An arginine, able both to donate hydrogen bonds and to offer a long flank for packing, projects from a helix of the target, a transcription regulator PadR N-terminal domain-containing protein from unclassified Theionarchaea. The binder is a nanobody, and both chains are numbered sequentially, without an antibody scheme. All structures and outcomes here are computed, reflecting the quality of predicted interfaces with no support from experiment.

Target sequence: MDKISERMLITIYGLGIKEEKRPSVDRIPPHCSSSGLKAIFSDIPKTTFYRKLNKLEKDKYILIKKKKRLSRYYEIINGQKIVIPSKYSQSREVKLTEKGKEIVSGLLISEFLTNIDVYFGKKRKRILFIDAVEYIRTHYQVEIHTALFHLWHHIWKRNLPIDLRDLGERITKER

Starting nanobody: DVQLVESGGGLVQPGGSLRLSCAASESISRYLFMAWYRQGPGEQRELVAVIFLDGLTYYADSVKGRFTISRDNAKNMVYLLMSNLRPEDTAVYYCNRFPGGPWGQGTQVTVSS

Initially, the nanobody's CDR1 meets this arginine, Arg137, and nearby Glu134. Binder residues Phe33, Val50, Phe52 and Phe98 cover a hydrophobic patch comprising target Leu108, Ile109, Phe112, Leu113 and Ile130, while Asp54 in CDR2 hydrogen bonds to target Tyr13 and His145. Each mutant is built on and compared with the current lead, at first this starting design.

The first mutant changes Leu32 to Met, Phe33 to Ile and Phe52 to Arg, and ranks far lower. It has no reliable pose, so new contacts cannot be assigned. Both phenylalanines lie against target Phe112 in the current lead, and a charge on that nonpolar patch is a plausible liability, though untested alone.

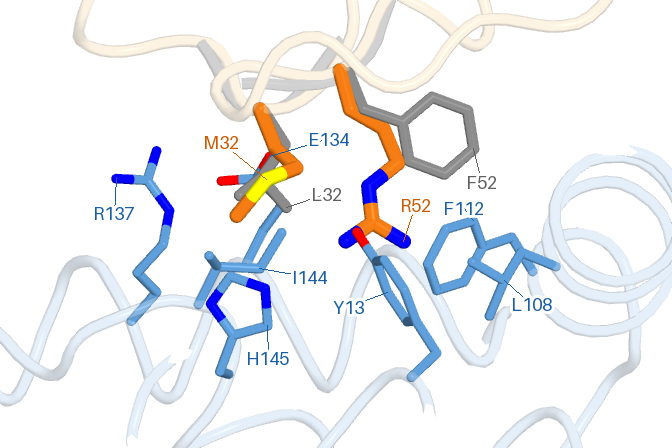
Leu32 to Met and Phe52 to Arg, overlaid on the earlier pose near target Phe112 and Arg137, with old side chains gray, new ones orange and target residues blue. The close-ups each come from a single predicted structure, whose polar contacts are dashed; the text goes by what most predictions agree on, which may be fewer bonds.

Changing Arg30 to Asn and Leu32 to Thr strengthens the modelled interaction, and both are carried forward. Position 30 keeps its backbone hydrogen bond to target Arg137. Where leucine only rests against target Glu134 and Arg137, threonine hydrogen bonds to them and still touches Ile144, suggesting that a small polar group suits this charged surface.

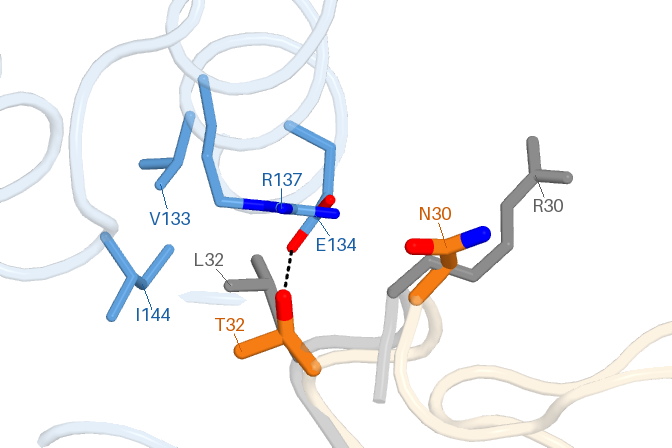
Arg30 to Asn and Leu32 to Thr beside target Glu134, Arg137 and Ile144.

In CDR2, Asp54 to Thr with Leu56 to Ile gives a much poorer predicted binder. The model cannot place it with confidence. Threonine may fail to reproduce the aspartate's bonds to target Tyr13 and His145, and isoleucine may fit less well than leucine against Tyr13, Lys101 and Ser105.

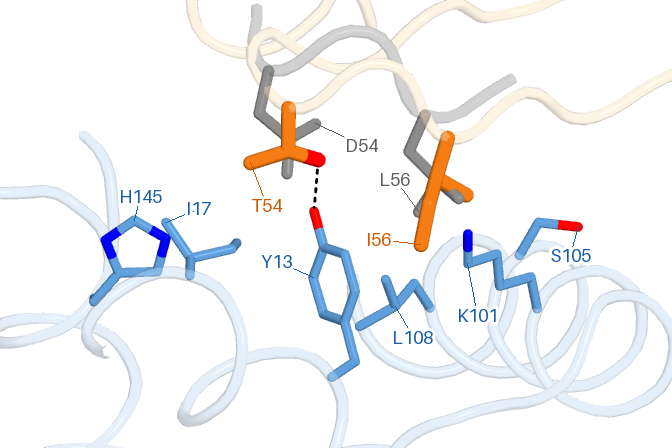
Asp54 to Thr and Leu56 to Ile near target Tyr13, Lys101 and His145.

The single substitution Phe33 to Leu ranks higher and joins the current lead. Leucine retains the ring's partners, target Phe112 and Ile130. Binder Ser29 and Thr32 gain backbone hydrogen bonds to target Arg137 and Glu134 respectively, and binder Leu53 reaches Arg137, although CDR3 gives up some packing. The smaller side chain probably lets CDR1 settle closer.

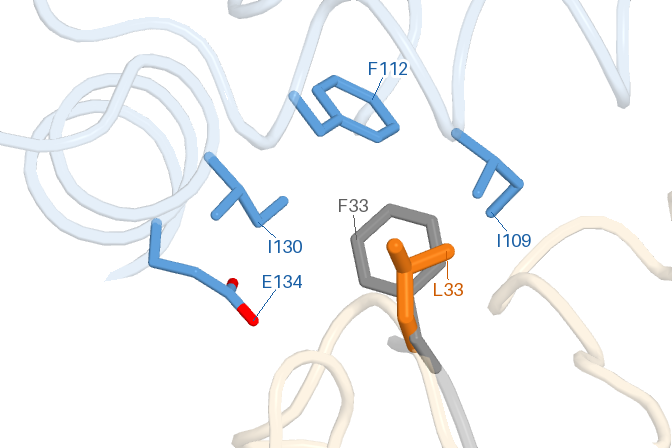
Phe33 to Leu among target Ile109, Phe112 and Ile130.

A mutant combining Phe52 to Trp, Phe98 to Ile and Pro99 to Leu is strongly disfavored by the calculation. Tryptophan finds no new partners, Ile98 only grazes target Ile109 and Leu113, which phenylalanine covers, and position 99 shifts from target Leu113 to Ile130. Binder Ser29 and Leu53 also lose target Arg137. Looser coverage of the hydrophobic patch may contribute.

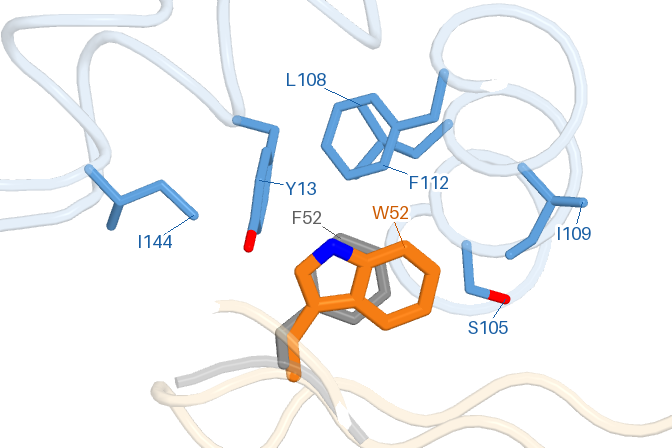
Phe52 to Trp against target Leu108, Ile109 and Phe112.

With Leu33 to Val, Asp54 to Ser and Tyr58 to Arg, the nanobody is far less likely to bind, by the model. No dependable pose emerges. The shorter side chains may fall short of target Phe112 and Ile130 at position 33, and of Tyr13 and His145 at 54, while arginine replaces a ring lying over target Gly106 and Ile109.

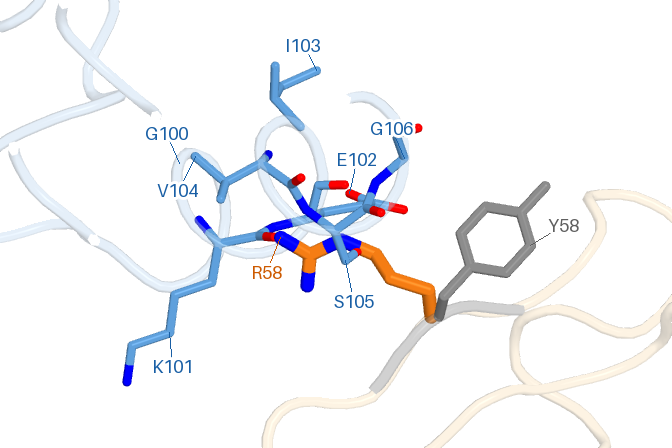
Tyr58 to Arg, overlaid on the earlier pose near target Glu102, Ser105 and Gly106.

Tyr31 to Asp together with Leu56 to Phe makes the modelled interaction much weaker. Asp31 reaches target Glu143 and bonds to the Ile144 backbone, whereas tyrosine hardly engages. Phe56 keeps leucine's partners and adds target Val104. Binder Ser29 loses its bond to target Arg137, but the contacts do not explain so large a fall.

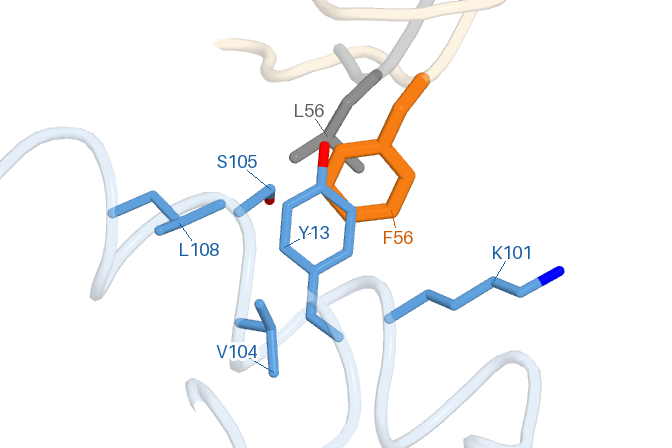
Leu56 to Phe beside target Tyr13, Lys101, Val104 and Ser105.

The next mutant carries Leu53 to Tyr, Leu56 to Tyr and Tyr58 to Asn, and ranks far below the current lead. Position 53 loses target Arg137 and position 56 loses Ser105. Asn58 bonds to that serine, but binder Thr57 no longer does, and the Thr32 side chain releases target Glu134. Rings at 53 or 56 may be too bulky.

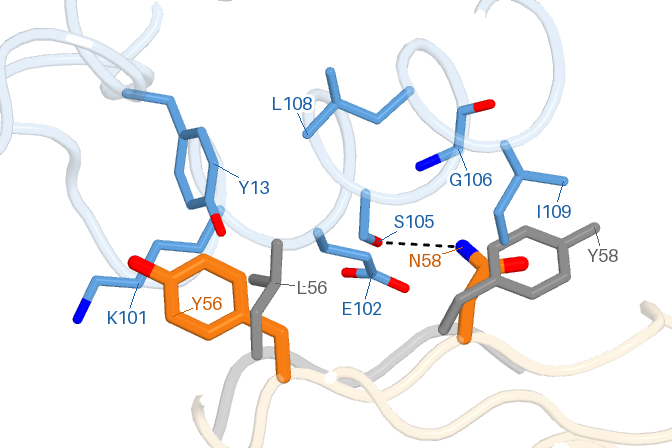
Leu56 to Tyr and Tyr58 to Asn near target Tyr13, Ser105 and Ile109.

Combining Tyr31 to Phe, Leu53 to Ile and Tyr58 to Asn yields a better predicted binder, which becomes the current lead. Position 31 stays peripheral, Ile53 touches target Ile144 as well as Arg137, and Asn58 trades contact with target Gly106 for a hydrogen bond to Ser105. Among other gains, binder Arg97 forms a salt bridge with target Glu134. Asn58 is evidently tolerated, but no substitution can take sole credit.

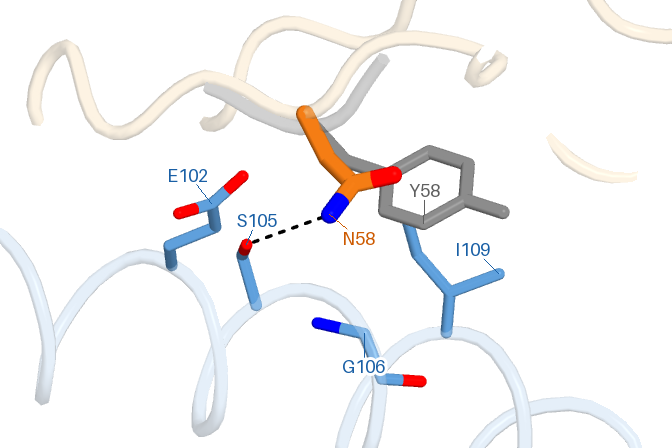
Tyr58 to Asn beside target Ser105, Gly106 and Ile109.

Introducing Thr32 to Asp, Leu56 to Lys and Phe98 to Leu lowers the ranking sharply. With no trustworthy pose, charge repulsion is only an inference: aspartate replaces a threonine bonded to target Glu134, and lysine replaces a leucine touching target Lys101. The ring covering target Ile109 and Leu113 is also removed.

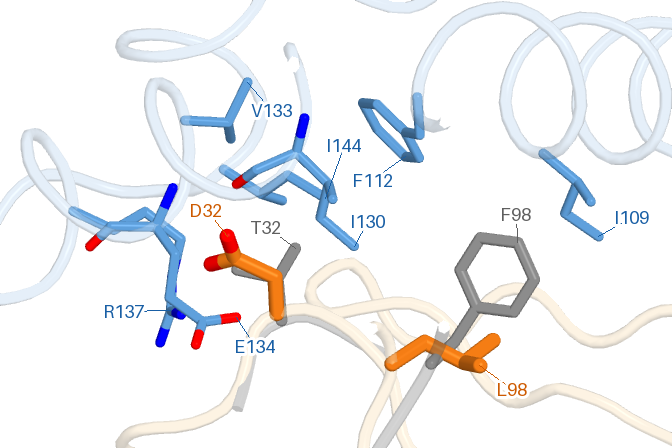
Thr32 to Asp and Phe98 to Leu, overlaid on the earlier pose near target Ile109, Glu134 and Arg137.

On its own, Leu33 to Asn greatly weakens the modelled interaction. Asparagine keeps target Phe112 but loses Ile130, binder Thr32 and Ile53 let go of target Arg137, and binder Phe52 leaves Ile109. Since the two side chains are similar in size, polarity on a nonpolar surface is the likely cause.

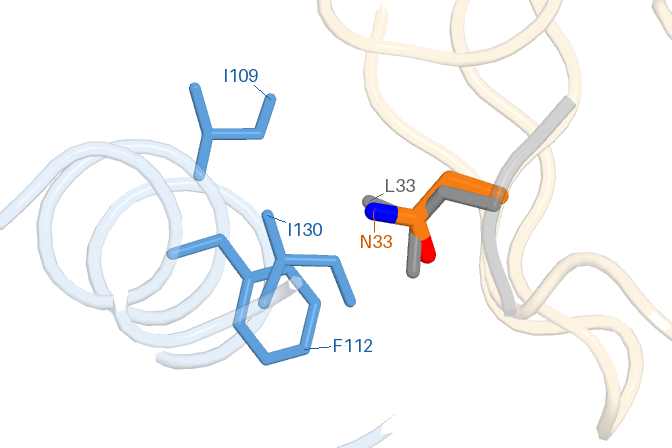
Leu33 to Asn among target Ile109, Phe112 and Ile130.

The mutant bearing Thr32 to Ile, Phe52 to Met and Asn58 to Tyr is a far poorer predicted binder. Ile32 touches target Glu134 and Arg137 without threonine's hydrogen bonds, and Tyr58 likewise lacks the bond to target Ser105. Met52 leaves target Ile109 and Phe112 and reaches Tyr13. Both the polar and the hydrophobic losses could matter.

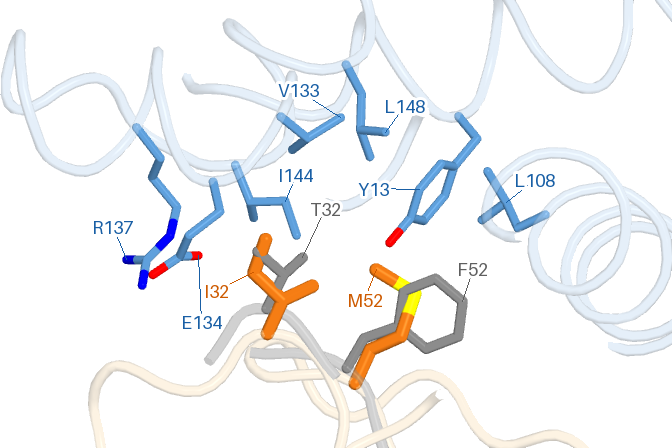
Thr32 to Ile and Phe52 to Met near target Tyr13, Leu108, Glu134 and Arg137.

Ile53 to Leu with Asn58 to Gln ranks lower. Glutamine preserves the bond to target Ser105, but leucine loses target Ile144 and merely brushes Arg137, and the side chain of binder Thr32 stops bonding to Glu134. Isoleucine's branching may fit this spot better.

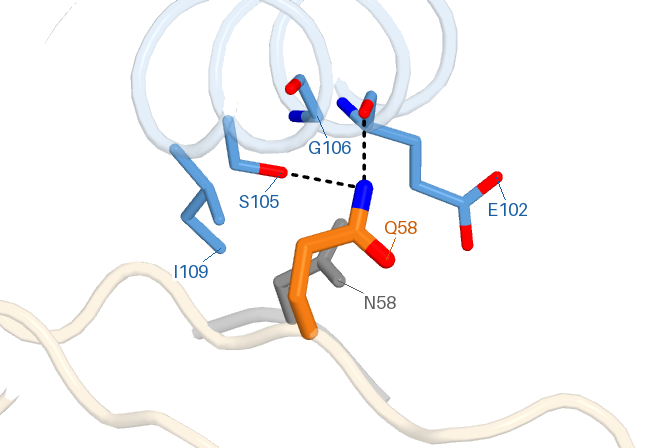
Asn58 to Gln beside target Ser105, Gly106 and Ile109.

Reverting Asn30 to Arg and Asn58 to Tyr leaves the ranking essentially unchanged, and the current lead stands. Position 30 exchanges packing against target Thr138 for a backbone bond to Arg137, while position 58 exchanges its bond to target Ser105 for contact with Gly106. These trades may be minor, or may cancel.

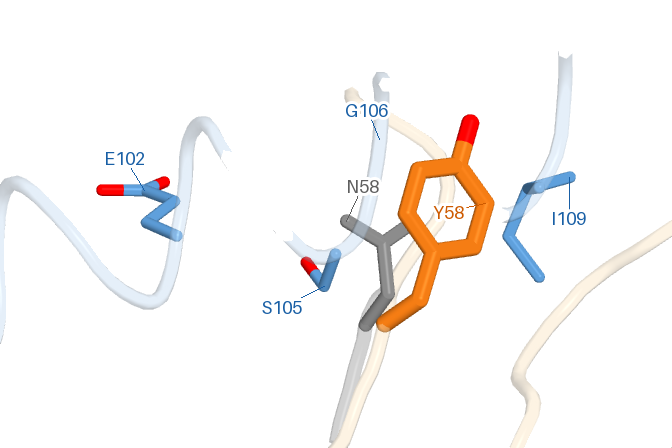
Asn58 to Tyr beside target Ser105, Gly106 and Ile109.

Thr32 to Ser, Leu33 to Phe and Asp54 to Glu together are disfavored by the calculation. Serine keeps threonine's hydrogen bonds but loses target Ile144, and glutamate bonds to target Tyr13 but not His145. Phe33 and CDR3 pack more widely, yet binder Arg97 loses its salt bridge with target Glu134. The added packing apparently fails to repay these losses.

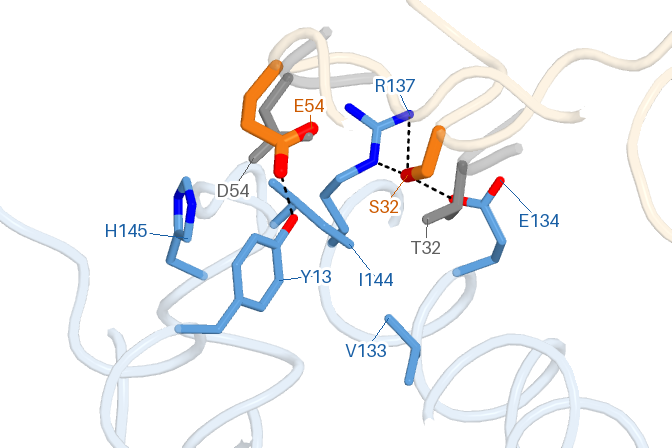
Thr32 to Ser and Asp54 to Glu near target Tyr13, Glu134, Arg137 and His145.

The best design overall carries Arg30 to Asn, Tyr31 to Phe, Leu32 to Thr, Phe33 to Leu, Leu53 to Ile and Tyr58 to Asn. It ranks far above the start, with a confidently predicted interface.

Final nanobody: DVQLVESGGGLVQPGGSLRLSCAASESISNFTLMAWYRQGPGEQRELVAVIFIDGLTNYADSVKGRFTISRDNAKNMVYLLMSNLRPEDTAVYYCNRFPGGPWGQGTQVTVSS

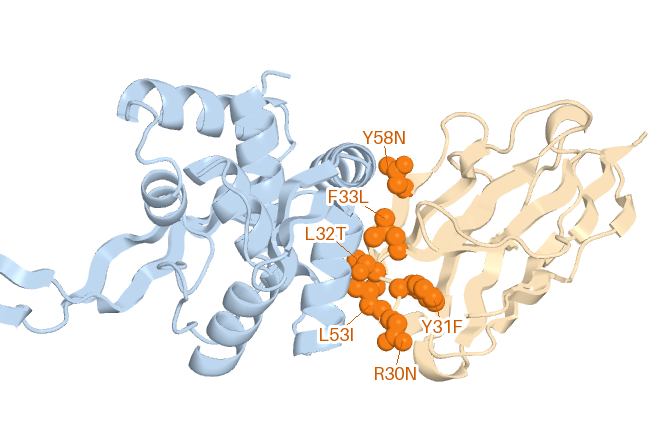
The final complex, with the target pale blue, the binder pale orange and side chains that differ from the start as orange spheres.

Against this target, the predictions favor a hydrophobic center bordered by well-placed polar groups. Binder Leu33, Phe52 and Phe98 cover the patch around target Ile109 and Phe112. Only position 33 is tested alone, and there leucine is preferred to phenylalanine and strongly to asparagine. At the border, the model favors threonine at 32 for target Glu134 and Arg137, isoleucine at 53 for Arg137 and Ile144, aspartate at 54 for Tyr13 and His145, and leucine at 56 beside Tyr13. Binder Lys64 and Arg97 add salt bridges, while position 30 appears to accept asparagine or arginine, and 58 asparagine or tyrosine. On the less certain evidence of combined substitutions, the predictions argue against replacing Phe52, Asp54 or Phe98, against rings at 53 or 56, and against placing like charges beside target Glu134 or Lys101.